Nanobody edits against the polyketide synthase PpsA

The target is phthiocerol synthesis polyketide synthase type I PpsA from Cyanophyceae, possibly a single domain: MSREKIEQWLTDRLASLLGVDREDIDLEKSIFTYGLDSSVALSLTGELEAMLGLELDPILFWEYPKISELSEYLVAELAQK

The starting binder is a 120-residue nanobody: QVQLQESGGGLVQPGGSLRLSCAASGSLSSINIMGWYRQTPGNQRELVATINELGATKYADSLKGRFTISRENAENTVYLQMNSLKPEDTAIYYCKYYDLQPGKRPISYWGQGTQVTVSS

Predicted starting complex, target first:
Amino acid sequence: MSREKIEQWLTDRLASLLGVDREDIDLEKSIFTYGLDSSVALSLTGELEAMLGLELDPILFWEYPKISELSEYLVAELAQK
Amino acid sequence: QVQLQESGGGLVQPGGSLRLSCAASGSLSSINIMGWYRQTPGNQRELVATINELGATKYADSLKGRFTISRENAENTVYLQMNSLKPEDTAIYYCKYYDLQPGKRPISYWGQGTQVTVSS
Repeated sequence: MSREKIEQWLTDRLASLLGVDREDIDLEKSIFTYGLDSSVALSLTGELEAMLGLELDPILFWEYPKISELSEYLVAELAQK
Repeated sequence: QVQLQESGGGLVQPGGSLRLSCAASGSLSSINIMGWYRQTPGNQRELVATINELGATKYADSLKGRFTISRENAENTVYLQMNSLKPEDTAIYYCKYYDLQPGKRPISYWGQGTQVTVSS
């Protein structure tokens, strides 16, 4: 899974949750500025674990709240798998 | 700044049940995740279950269906109901509290642990 595919998945998922177009999502903006709550962040972590076959910290989005930084971290974790 | 008090561990026969509790006190955050991890000698702590301030839960896949995490926000206490216990569930169970604020590094706290022993 490439960094770009992970970024695309996260962007699409966030846009769907907010009811906006993908183009409205800024990869360099904290996802919490869009008003997502901690339950959604926890749920998204579980979706990422299932998709990527990784064990991820339940606080993943608080450690990496920008899609750009999170995608970079996830690619690195996949490379070490 | 956050203190965690675990209780409810002990010795139980296979097939039995235990209920762990963890009371949090101190400088508590409105956005937080509390949970349970367990550890056997020579291994890393592994996730058992977490629950956030709104009641959303996450479980380790292997434990789903046997263990239930719940939360009582008025007392800042989380519970782990453990049913159908097996000898492989023998471990030290640790409570964990995550202090979460948007735009800041997360801070976490561990309890001292409570021993659960399932006799063979």

The target site includes helical residues Ser38, Ser39, Leu42, Glu49 and Trp62 and loop residues Asp37, Pro58 and Ile59. Initially, the binder's CDR2 meets the serines, Leu42, Glu49 and Pro58, while CDR1 and CDR3 lie mainly against Pro58, Ile59 and Trp62. Numbering is sequential along each chain rather than by an antibody scheme.

All structures and binding effects here are computed, not measured. Each design makes one edit to the incumbent, the best binder so far.

1. Problem: How does Asn52→Thr in CDR2 compare with the starting binder? Solution: It is predicted to strengthen binding and becomes the incumbent. Asn52 hydrogen-bonds to target Ser38 and Ser39; threonine keeps the Ser39 bond and rests against Ser38 and Leu42. Its hydroxyl and methyl plausibly suit a spot that is part polar, part hydrophobic. Elsewhere, binder Leu54 gains contact with Ser39, and binder Pro106 loses target Glu63.

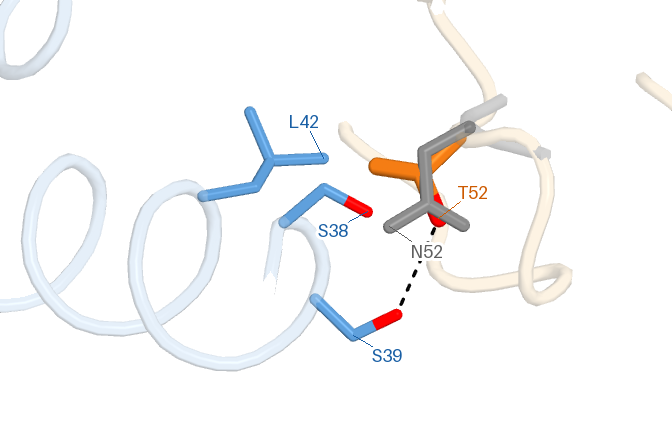
Asn52→Thr beside Ser38, Ser39 and Leu42, with the old side chain gray, the new one orange and target residues blue. Dashes in these pictures mark polar contacts in a single prediction; only those that persist from model to model count as bonds in the text.

2. Problem: What does Ala56→Gly in CDR2 do? Solution: This design scores above the incumbent and replaces it. Alanine's packing against target Ser39 gives way to a backbone hydrogen bond with that residue, while binder Leu54 loses its Ser39 contact. Removing the methyl may let the backbone approach more closely.

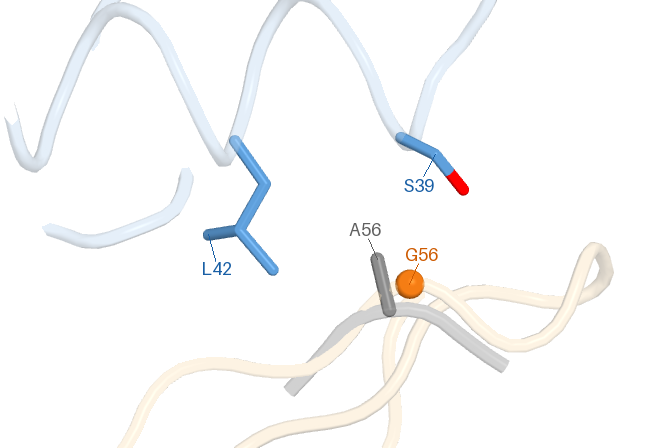
Ala56→Gly with target Ser39 and Leu42.

3. Problem: How does Tyr98→Thr in CDR3 fare? Solution: The edit is predicted to weaken binding and is dropped. Tyrosine leans on target Ile59, whereas threonine finds no stable partner, probably for lack of reach. The binder shifts: its Ile31 meets both target serines and its Ile33 trades Trp62 for Pro58, while its Thr50 loses Pro58 and its Thr52 loses Ser38.

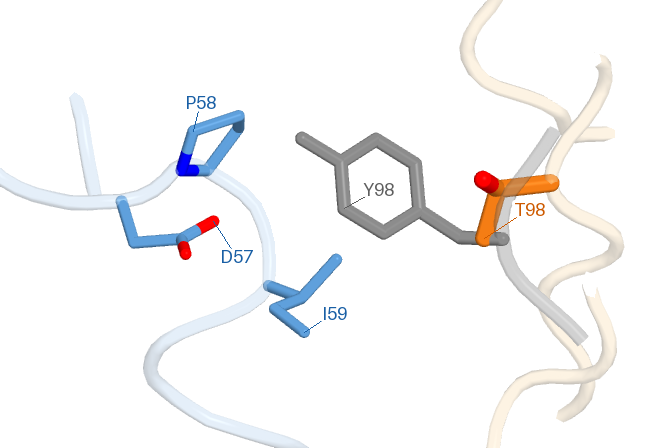
Tyr98→Thr with target Asp57, Pro58 and Ile59.

4. Problem: What is the effect of Tyr98→Trp? Solution: The design is predicted to bind more tightly and becomes the incumbent. Here tyrosine contacts only target Ile59, while tryptophan covers Pro58 too. The broader ring seems to suit this hydrophobic stretch of loop.

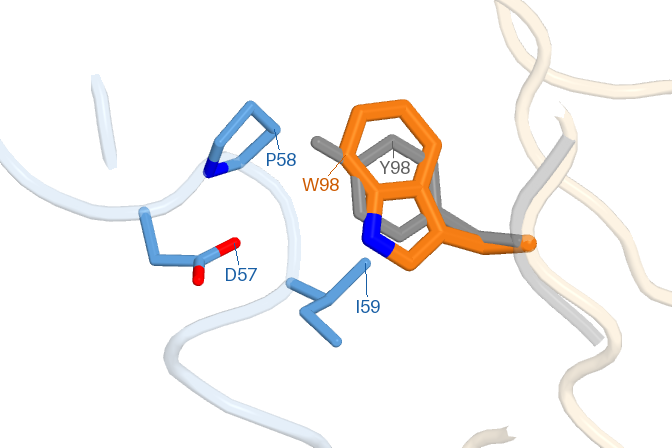
Tyr98→Trp with target Asp57, Pro58 and Ile59.

5. Problem: How does Leu54→Gly in CDR2 compare? Solution: It scores about level with the incumbent, which stays. Leucine lies against target Asp37; glycine merely grazes Ser39, which binder Thr52 now also packs against. A hydrocarbon side chain beside a carboxylate apparently contributes little.

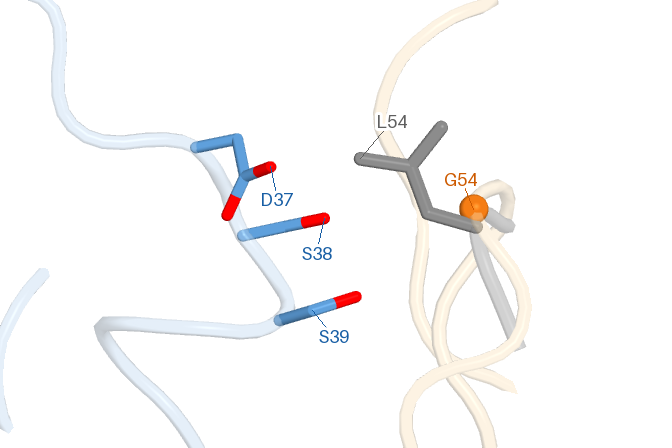
Leu54→Gly with target Asp37, Ser38 and Ser39.

6. Problem: What happens with Leu54→Phe? Solution: The design scores far below the incumbent and is discarded. Leucine's contact with target Asp37 has no counterpart to examine, since the variant cannot be placed reliably. A rigid, bulky ring may fit poorly at this polar edge.

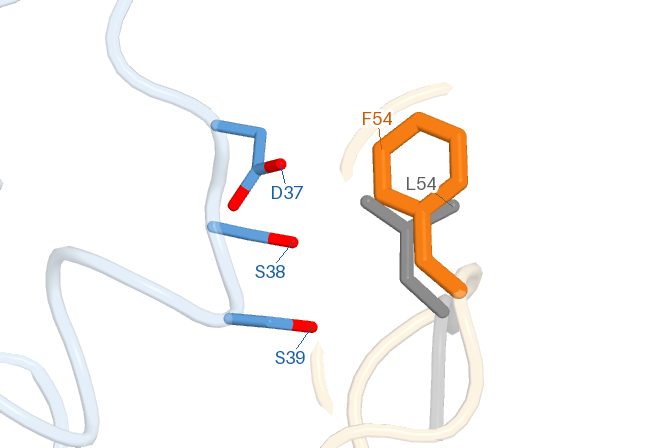
Leu54→Phe with target Asp37, Ser38 and Ser39.

7. Problem: What follows from Gly55→Pro in CDR2? Solution: It is predicted to weaken binding greatly and is not kept. Gly55 only brushes target Ser39, yet with proline the binding orientation becomes uncertain. The likely cause is loop shape, since proline forbids many backbone angles open to glycine.

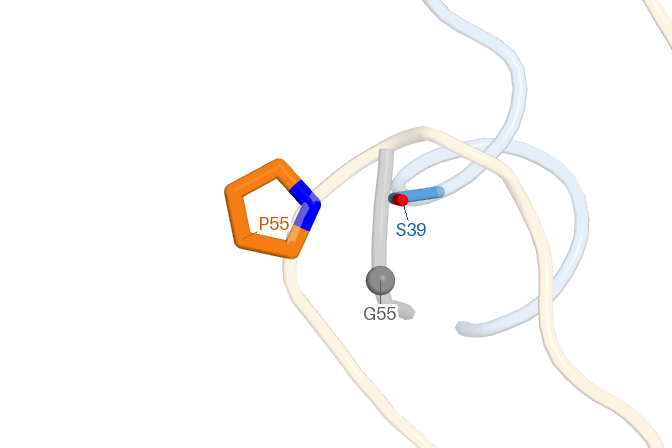
Gly55→Pro laid onto the earlier design's pose, with target Ser39.

8. Problem: How does Ile33→Val in CDR1 perform? Solution: Predicted binding is essentially unchanged, so Ile33 remains. Isoleucine touches target Trp62, and the shorter valine touches Ile59 instead. One hydrophobic contact appears to stand in for the other.

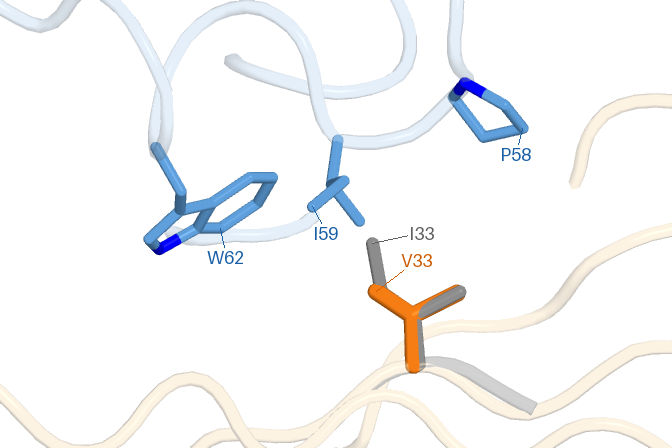
Ile33→Val with target Pro58, Ile59 and Trp62.

9. Problem: What does Leu54→Asp do? Solution: This design is predicted to bind far more tightly and takes over as incumbent. Where leucine rests on target Asp37, aspartate nestles against Ser39 and hydrogen-bonds to both its side chain and backbone. Binder Thr52 and Gly56 lose their hydrogen bonds to Ser39, though Thr52 now packs against it. The short carboxylate's bonds seem to outweigh those losses and the like charge of nearby Asp37.

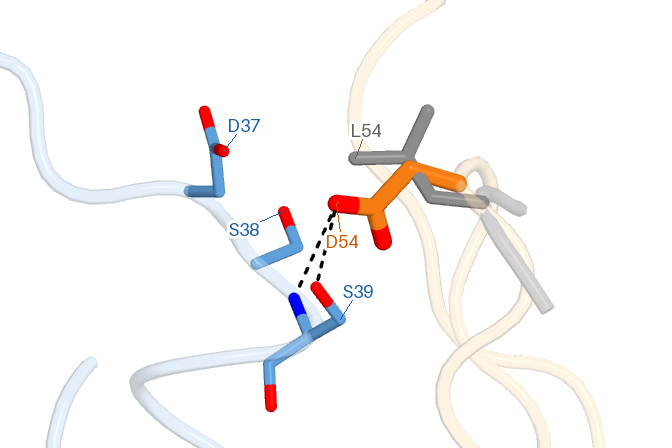
Leu54→Asp with target Asp37, Ser38 and Ser39.

10. Problem: How does Trp98→His compare? Solution: The two score about the same, and Trp98 stays. Histidine retains target Ile59 but gives up tryptophan's contact with Pro58. A smaller ring that still reaches Ile59 appears sufficient in this design.

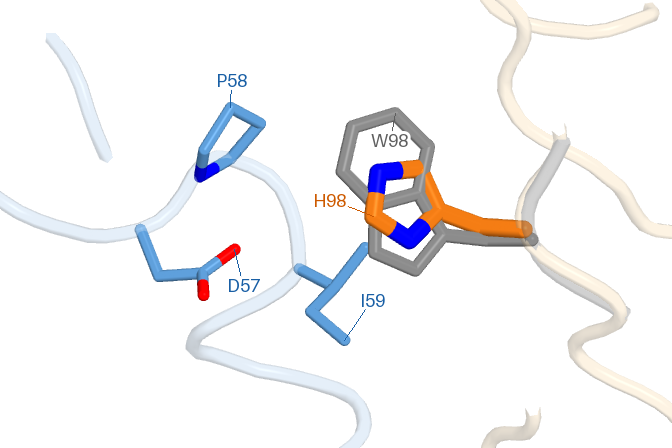
Trp98→His with target Asp57, Pro58 and Ile59.

11. Problem: What is the result of Thr52→Glu? Solution: The design is predicted to bind far more weakly and is set aside. Threonine fits against target Ser38, Ser39 and Leu42; with glutamate, no dependable arrangement emerges. A longer, charged side chain may be hard to bury there, especially near binder Glu53 and Asp54.

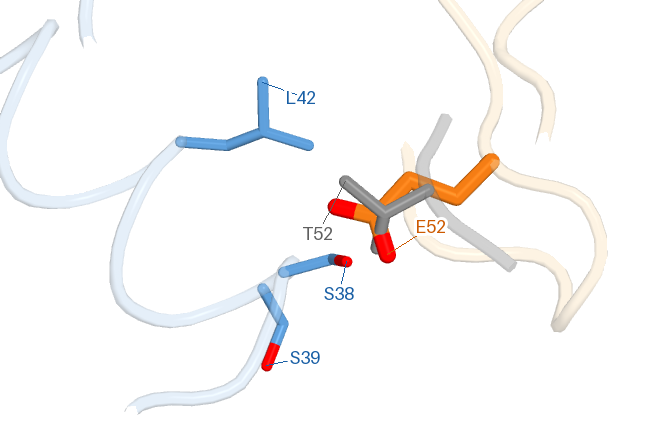
Thr52→Glu with target Ser38, Ser39 and Leu42.

12. Problem: How does Leu100→Gln in CDR3 fare? Solution: It scores far below the incumbent, so leucine stays. Leu100 sits against target Ile59 and Trp62, while the glutamine variant has no trustworthy placement. A polar amide is probably a poor partner for these hydrophobic side chains.

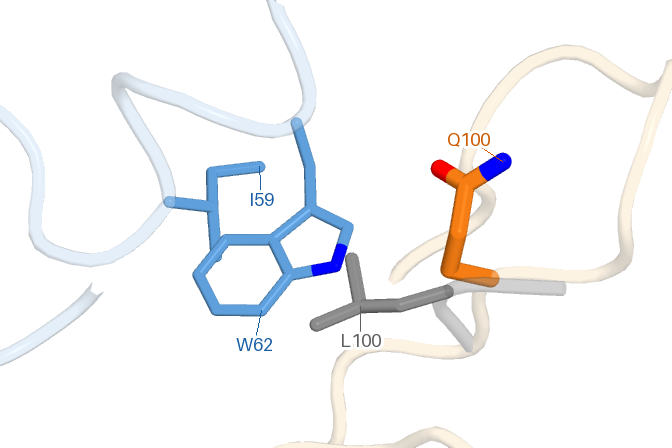
Leu100→Gln laid onto the earlier design's pose, with target Ile59 and Trp62.

13. Problem: What comes of Trp98→Tyr? Solution: Predicted binding hardly changes, and the incumbent keeps Trp98. Tyrosine holds target Ile59 and loses Pro58. Tryptophan's advantage in design 4 does not reappear now that Asp54 is present, and the contacts do not explain why.

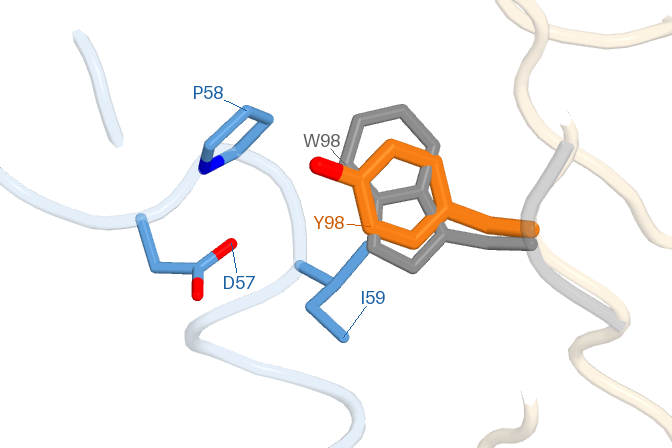
Trp98→Tyr with target Asp57, Pro58 and Ile59.

14. Problem: What is the effect of Leu100→Arg? Solution: The edit is predicted to weaken binding sharply and is not carried forward. Leucine's fit against target Ile59 and Trp62 gives way to an uncertain complex. Together with the glutamine result, this suggests that the position needs a nonpolar side chain.

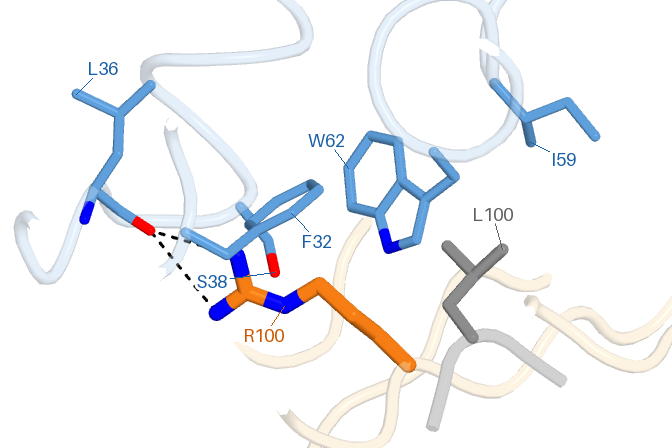
Leu100→Arg with target Phe32, Leu36, Ser38, Ile59 and Trp62.

15. Problem: How does Gly56→Arg compare? Solution: This design scores far below the incumbent, which keeps Gly56. Glycine just skims target Ser39 and Leu42, and the arginine variant settles into no reliable position. Since glycine also outscores alanine, room beside this helix is probably scarce.

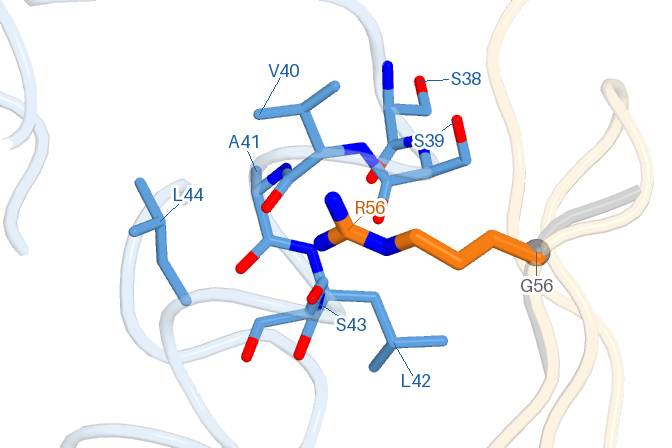
Gly56→Arg laid onto the earlier design's pose, with target Ser38 through Leu44.

16. Problem: What does Thr52→Met do? Solution: The design is predicted to bind much more weakly, and Thr52 stays. Threonine tucks against target Ser38, Ser39 and Leu42, whereas methionine leaves the docking in doubt. Neutral methionine and charged glutamate both fare badly, which points to length as a shared problem.

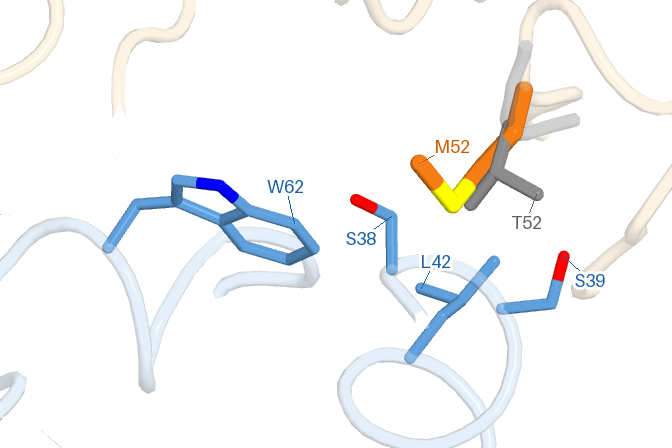
Thr52→Met with target Ser38, Ser39, Leu42 and Trp62.

The best overall is design 9, carrying Asn52→Thr/Leu54→Asp/Ala56→Gly/Tyr98→Trp. It scores far above the starting binder, and its interface is predicted with confidence.

Its sequence is: QVQLQESGGGLVQPGGSLRLSCAASGSLSSINIMGWYRQTPGNQRELVATITEDGGTKYADSLKGRFTISRENAENTVYLQMNSLKPEDTAIYYCKYWDLQPGKRPISYWGQGTQVTVSS

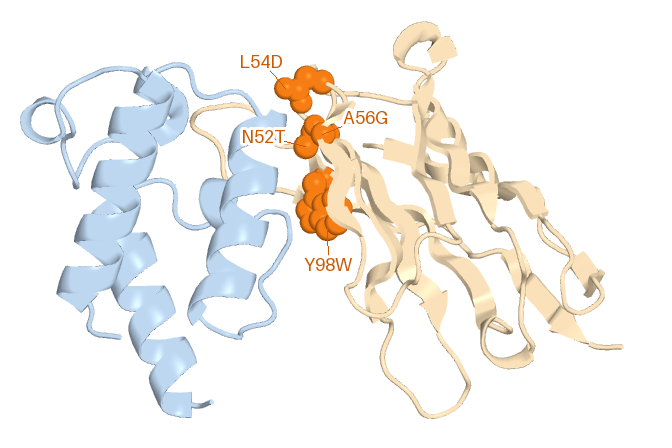
The whole final complex, with the target pale blue, the binder pale orange and side chains that differ from the start as orange spheres.

Around target Ser38, Ser39 and Leu42, the predictions favor compact CDR2 residues: threonine at binder position 52, aspartate at 54 to hydrogen-bond with Ser39, and glycine at 55 and 56. They disfavor long side chains at 52, phenylalanine at 54, proline at 55 and arginine at 56. Binder Glu53 hydrogen-bonds to target Ser38, and binder Lys58 contacts Leu42 and forms a salt bridge with Glu49, though no edit tests either.

Over target Pro58, Ile59 and Trp62, the predictions favor largely hydrophobic cover. Binder position 100 does best with leucine, and 33 accepts isoleucine or valine. Position 98 suits an aromatic ring that reaches Ile59, with tryptophan, tyrosine and histidine comparable once Asp54 is in place. Binder Leu47, Thr50 and Pro106 add untested contacts to this patch. The residues to avoid here are short threonine at 98 and polar glutamine or charged arginine at 100.